Scientist: The target is FliT, a flagellar protein from Clostridium, possibly just one domain of it. The binder is a nanobody, numbered sequentially along its chain instead of by an antibody scheme.

Target sequence: MKLDLERDMENLRDVTCELIDKLQKNDYDALENLMDERQKLLDNLEKLHCTKERYRDAIDQFQVITFQQKLSKIMAEKKHKLREKIDDISRRKSLTKGYNKHIGASIFSKKI

Starting nanobody sequence: EVQLVESGGGLVQAGGSLRLSCVASGIEVEISFLAWYRQPPGNERDWVATIFGRYTDYADSVKGRFTVSRDNAKNTLYLQMNSLEPEDTATYYCWDWEDDIWGQGTLVTVSS

What is the site like?

Colleague: It is mostly helical, spanning target residues E10 to K25 and Q63 to E77, with charged side chains around the hydrophobic C17, I20 and F67. All structures and binding outcomes here come from computer prediction, not measurement. Each mutant is compared with the parent sequence, meaning the best design so far.

Scientist: Take I to D at binder position 31, in CDR1. The isoleucine rests against target T66 and F67, and its backbone hydrogen-bonds to K70.

Colleague: The mutant underperforms in silico and has no reliable bound structure. A charge is probably costly to bury beside F67.

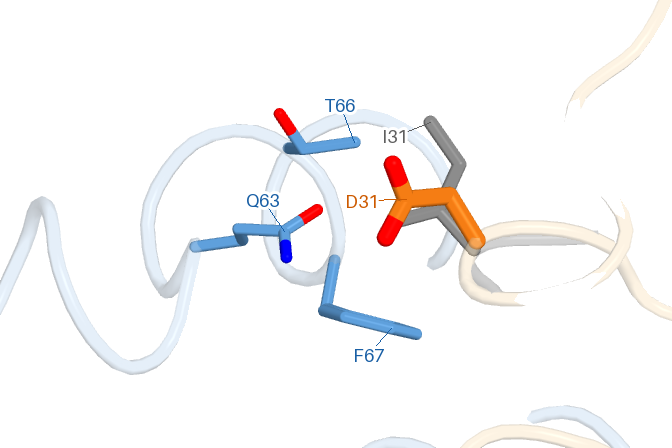
I to D at position 31, overlaid on the parent pose near target Q63, T66 and F67, with the old side chain gray, the new one orange and the target blue. In every panel, a dashed line is a polar contact in that particular model; the text goes by what most predictions agree on, which may be fewer bonds.

Scientist: What about Y to R at position 55, in CDR2? The tyrosine lies against target E18 and D21, hydrogen-bonding to D21.

Colleague: That is predicted to be harmful, and the binder's placement becomes uncertain. Despite the acidic neighbors, a positive charge apparently cannot replace the ring and its hydroxyl.

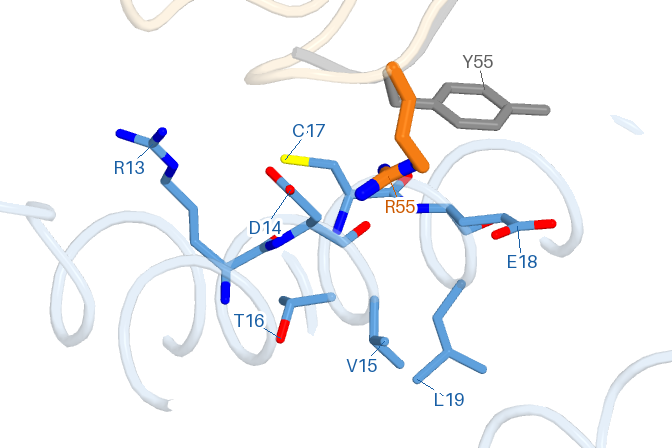
Y to R at position 55, overlaid on the parent pose near target D14, C17 and E18.

Scientist: And I to F at position 31, where isoleucine meets target T66 and F67?

Colleague: It is predicted to bind more weakly, with no dependable pose. Phenylalanine is hydrophobic too, so its bulk or shape may be the problem.

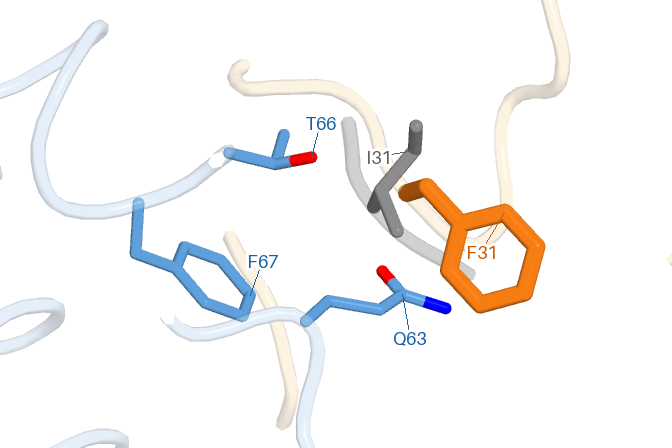
I to F at position 31, with target Q63, T66 and F67.

Scientist: In CDR3, the binder's W95 leans on target Q24. How does W to H at position 95 fare?

Colleague: It underperforms in silico, and no convincing complex emerges. The smaller, more polar ring may cover Q24 less well or give the loop less support.

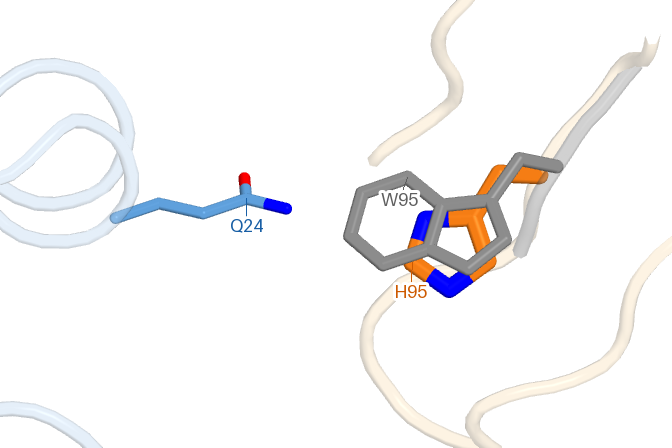
W to H at position 95, with target Q24.

Scientist: Consider R to S at position 54. The arginine packs against and forms salt bridges with target E10 and D14, though it sits near the positive R13.

Colleague: The change is predicted to be deleterious. Without a trustworthy pose the cause is unclear, as serine gives up length as well as charge.

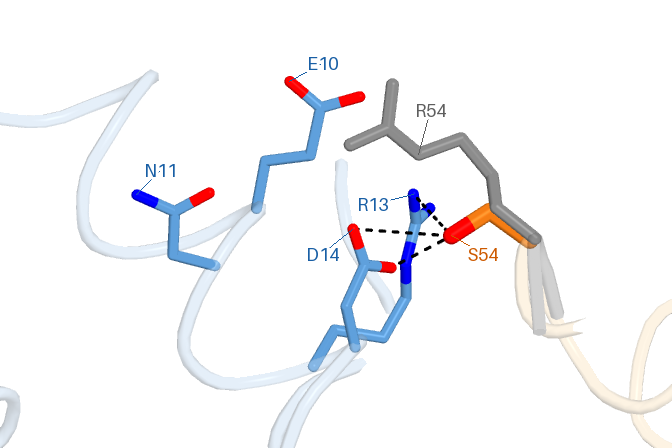
R to S at position 54, with target E10, R13 and D14.

Scientist: What does F to Y at position 33 do? The phenylalanine contacts target I20, D21 and Q24.

Colleague: It is predicted to bind much more tightly and becomes the parent sequence. The ring still meets D21 and Q24, though no longer I20, and the hydroxyl hydrogen-bonds to D21. Giving that carboxylate a partner likely explains the gain.

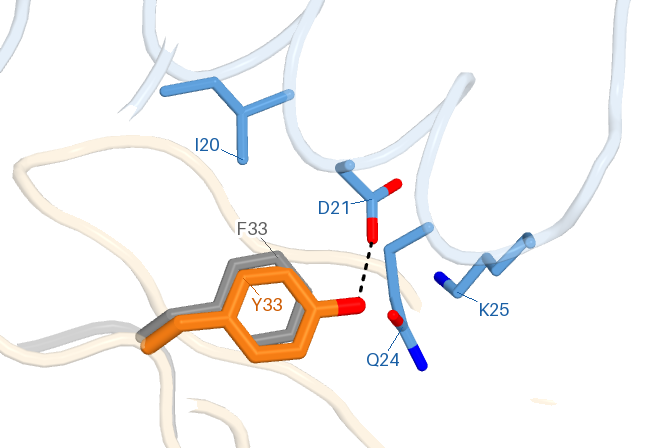
F to Y at position 33, with target I20, D21, Q24 and K25.

Scientist: Then I to V at position 31, again beside target T66 and F67?

Colleague: This mutant underperforms in silico. Valine keeps isoleucine's contacts and adds target Q63, to which the binder's E30 now hydrogen-bonds. The contacts don't explain the loss.

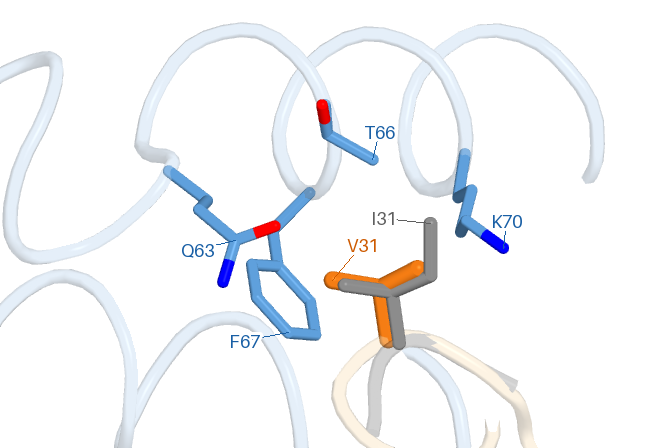
I to V at position 31, with target Q63, T66, F67 and K70.

Scientist: Suppose we combine Y to F at position 33 with F to M at position 52. Y33 hydrogen-bonds to target D21, while F52 covers C17, I20, F67 and K70.

Colleague: Far weaker binding is predicted. F33 regains I20 but loses the hydrogen bond, M52 keeps the hydrophobic partners without K70, and the binder's Y55 picks up C17. Undoing the tyrosine gain is a plausible cause, though methionine's share is unknown.

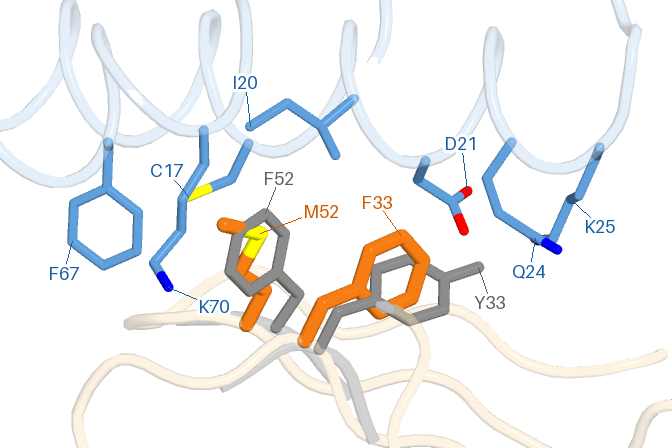
Y to F at position 33 and F to M at position 52, with target C17, I20, D21 and F67.

Scientist: How about E to D at position 98? The glutamate lies against target K70 and forms a salt bridge with it.

Colleague: That is predicted to be beneficial, so it enters the parent sequence. Aspartate keeps the salt bridge and adds a backbone hydrogen bond to target K73. The shorter side chain may let the loop settle closer.

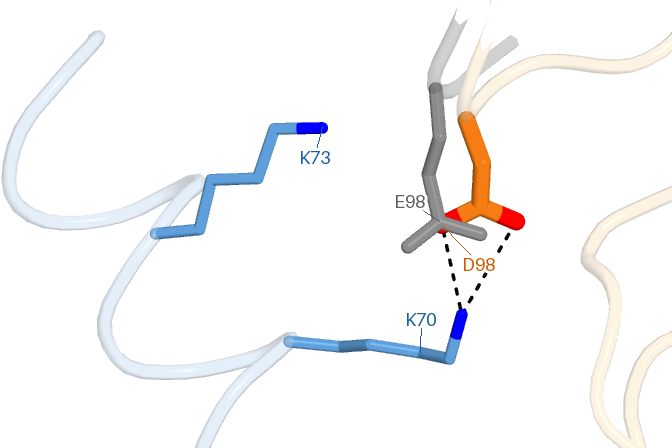
E to D at position 98, with target K70 and K73.

Scientist: Take Y to W at position 33 with T to A at position 50. Y33 meets target D21 and Q24, while T50 only grazes D21 and K25.

Colleague: The pair underperforms badly in silico and cannot be placed reliably. Both hydroxyls near D21 disappear, and tryptophan may crowd the site, but the effects can't be separated.

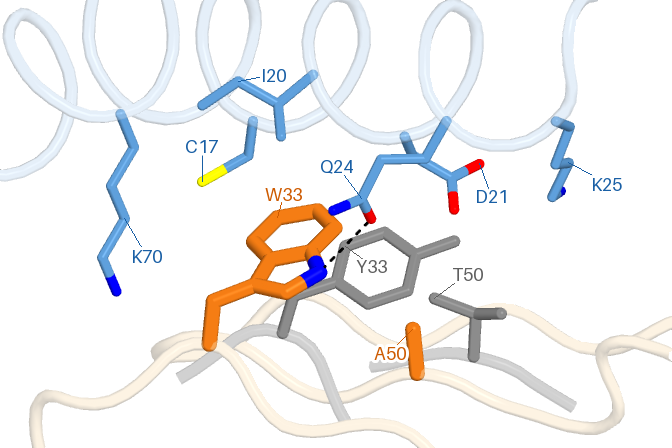
Y to W at position 33 and T to A at position 50, with target I20, D21, Q24 and K25.

Scientist: And T to N at position 50 with F to I at position 52? T50 is at the fringe of target D21 and K25, and F52 covers C17, I20, F67 and K70.

Colleague: Together they are predicted to be helpful, and both join the parent sequence. N50 hydrogen-bonds to D21 and K25, plausibly because an amide can both donate and accept. I52 retains C17, I20 and F67. Neither change can be credited alone.

Other contacts rearrange too. The binder's I31 reaches target Q63, Y33 reaches I20, and W97 hydrogen-bonds to Q24. Meanwhile Y55 loses its bond to D21, W95 leaves Q24, and R54 stops packing against D14.

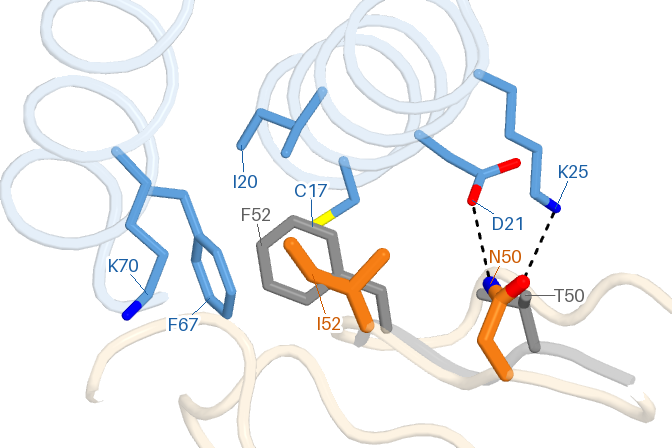
T to N at position 50 and F to I at position 52, with target C17, I20, D21, K25 and F67.

Scientist: What of I to L at position 31 with D to Y at position 98? I31 touches target Q63, T66 and F67, and D98 engages K70 and K73.

Colleague: The combination is predicted to be strongly deleterious. Leucine keeps the same partners, but Y98 merely rests on K73, without the salt bridge or backbone bond. The binder's W97 loses its bond to Q24, although Y55 and W95 recover their earlier contacts. The missing acid is a likely cause, but leucine may contribute.

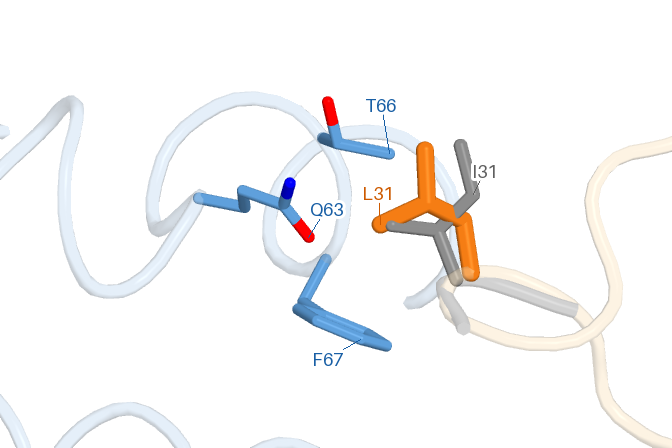
I to L at position 31, with target Q63, T66 and F67.

Scientist: The binder's D57 forms a salt bridge with target K25 but sits near the negative D21. What happens with D to W at position 57?

Colleague: It is predicted to bind far more weakly. Tryptophan lies against K25 and the binder shifts. Any relief from repulsion seems outweighed by the lost salt bridge or the added bulk.

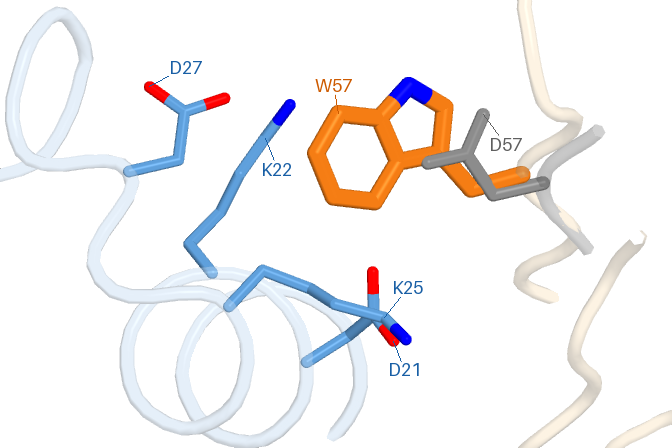
D to W at position 57, with target D21, K22, K25 and D27.

Scientist: Consider Y to L at position 33 with R to V at position 54. Y33 contacts target I20, D21 and Q24, and R54 pairs with E10 and D14.

Colleague: That is predicted to be very harmful. L33 hardly reaches I20 and Q24, and V54 only brushes R13 and D14. The binder's W97 loses its Q24 bond and K70 packing, while Y55 regains its D21 bond. Losing Y33 could account for much of this, though the changes aren't isolated.

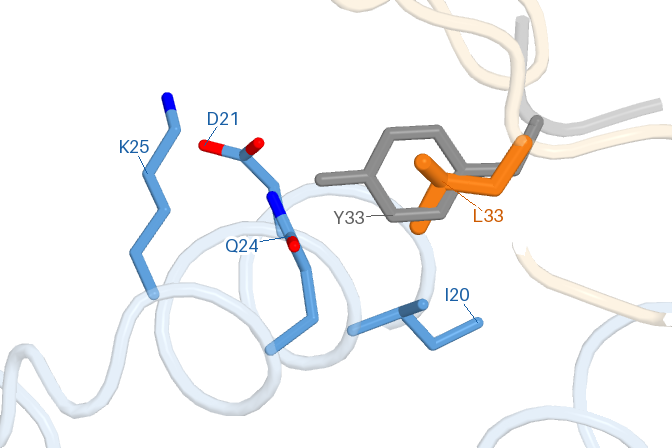
Y to L at position 33, with target I20, D21, Q24 and K25.

Scientist: How about I to Y at position 31 with Y to W at position 33? I31 sits by target T66 and F67, and Y33 bonds to D21.

Colleague: The mutant underperforms by a wide margin in silico, leaving no credible pose. Either larger ring might crowd the interface, and the hydroxyl at 33 is gone.

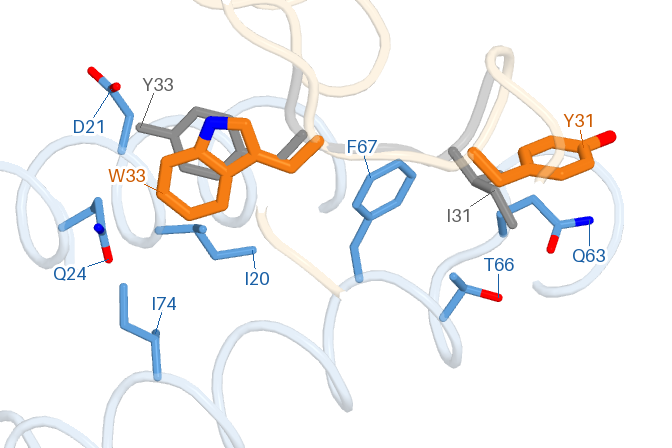
I to Y at position 31 and Y to W at position 33, with target I20, D21, Q24, T66 and F67.

Scientist: And I to T at position 52, where isoleucine covers target C17, I20 and F67?

Colleague: Much weaker binding is predicted. Threonine retains only C17, and is probably too small and polar to cover the patch.

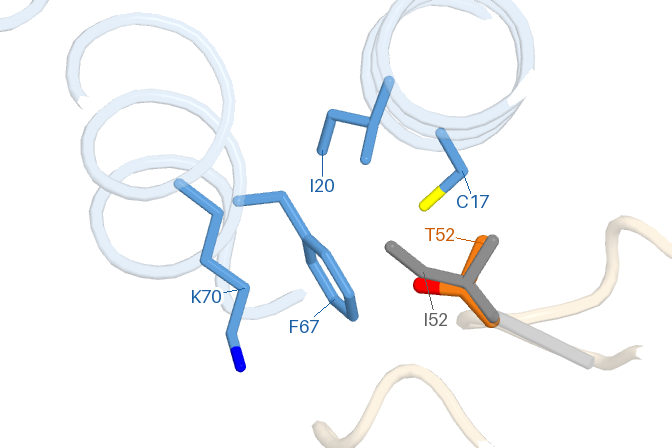
I to T at position 52, with target C17, I20, F67 and K70.

Scientist: Take S to W at position 32 with N to E at position 50. S32 scarcely contacts target K70, and N50 hydrogen-bonds to D21 and K25.

Colleague: The pair is predicted to be highly deleterious, and the binding mode is unresolved. Tryptophan may not fit, glutamate may repel D21, or both.

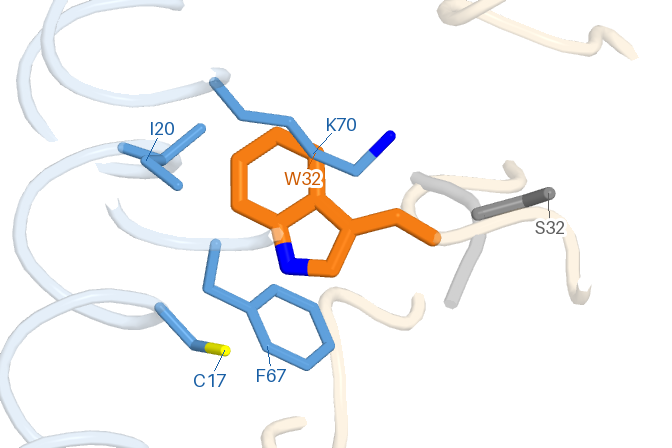
S to W at position 32, overlaid on the parent pose near target C17, I20, F67 and K70.

Scientist: What about I to Y at position 52, facing target C17, I20 and F67?

Colleague: It underperforms sharply in silico, with no reliable placement. Phenylalanine was accommodated here in earlier parent sequences, so the trouble may be a hydroxyl in hydrophobic surroundings more than the ring itself.

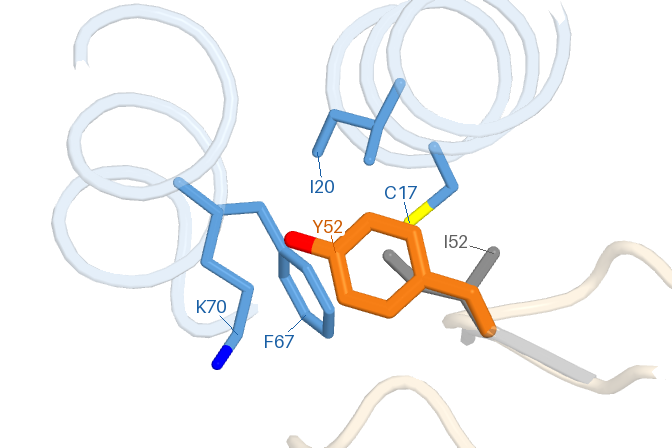
I to Y at position 52, overlaid on the parent pose near target C17, I20, F67 and K70.

Scientist: And R to E at position 54, where arginine pairs with target E10 and D14 near R13?

Colleague: That is predicted to be about neutral, and the parent sequence keeps arginine. Glutamate makes only glancing contact with R13 and D14, so the salt bridges appear dispensable here. The contacts don't explain why serine fared worse in the starting design.

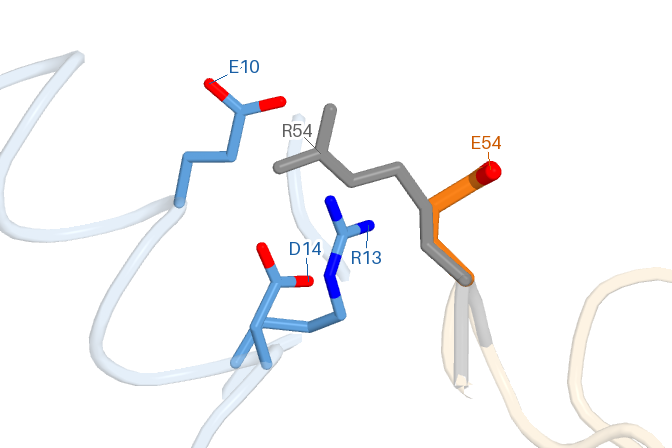
R to E at position 54, with target E10, R13 and D14.

Scientist: Which design is best overall?

Colleague: The one carrying F to Y at position 33, T to N at position 50, F to I at position 52 and E to D at position 98. It far outperforms the start in silico, with a confidently modelled interface.

Final nanobody sequence: EVQLVESGGGLVQAGGSLRLSCVASGIEVEISYLAWYRQPPGNERDWVANIIGRYTDYADSVKGRFTVSRDNAKNTLYLQMNSLEPEDTATYYCWDWDDDIWGQGTLVTVSS

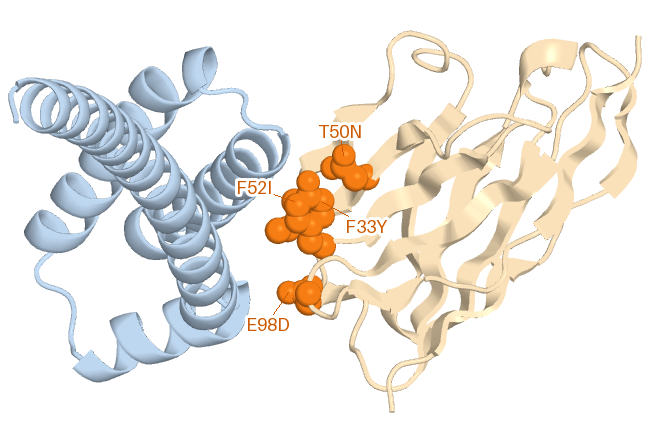
The final complex, with the target pale blue, the binder pale orange and the changed side chains as orange spheres.

Scientist: So what does this target want from a binder?

Colleague: The predictions favor hydrophobic cover for target C17, I20 and F67, supplied by isoleucines at binder positions 31 and 52. Around target D21, Q24 and K25 they favor hydrogen-bonding side chains, above all tyrosine at 33, alongside asparagine at 50, which arrived together with I52. They also favor aspartates at 57 and 98, facing target K25 and K70. The binder's Y55 and W95 look worth keeping, and W47 and W97 add packing, though neither was varied. Position 54 tolerates a charge reversal.

The predictions argue against replacing I31, even conservatively, against hydroxyl-bearing side chains at 52, and against giving up Y33 or trading either aspartate for a bulky ring.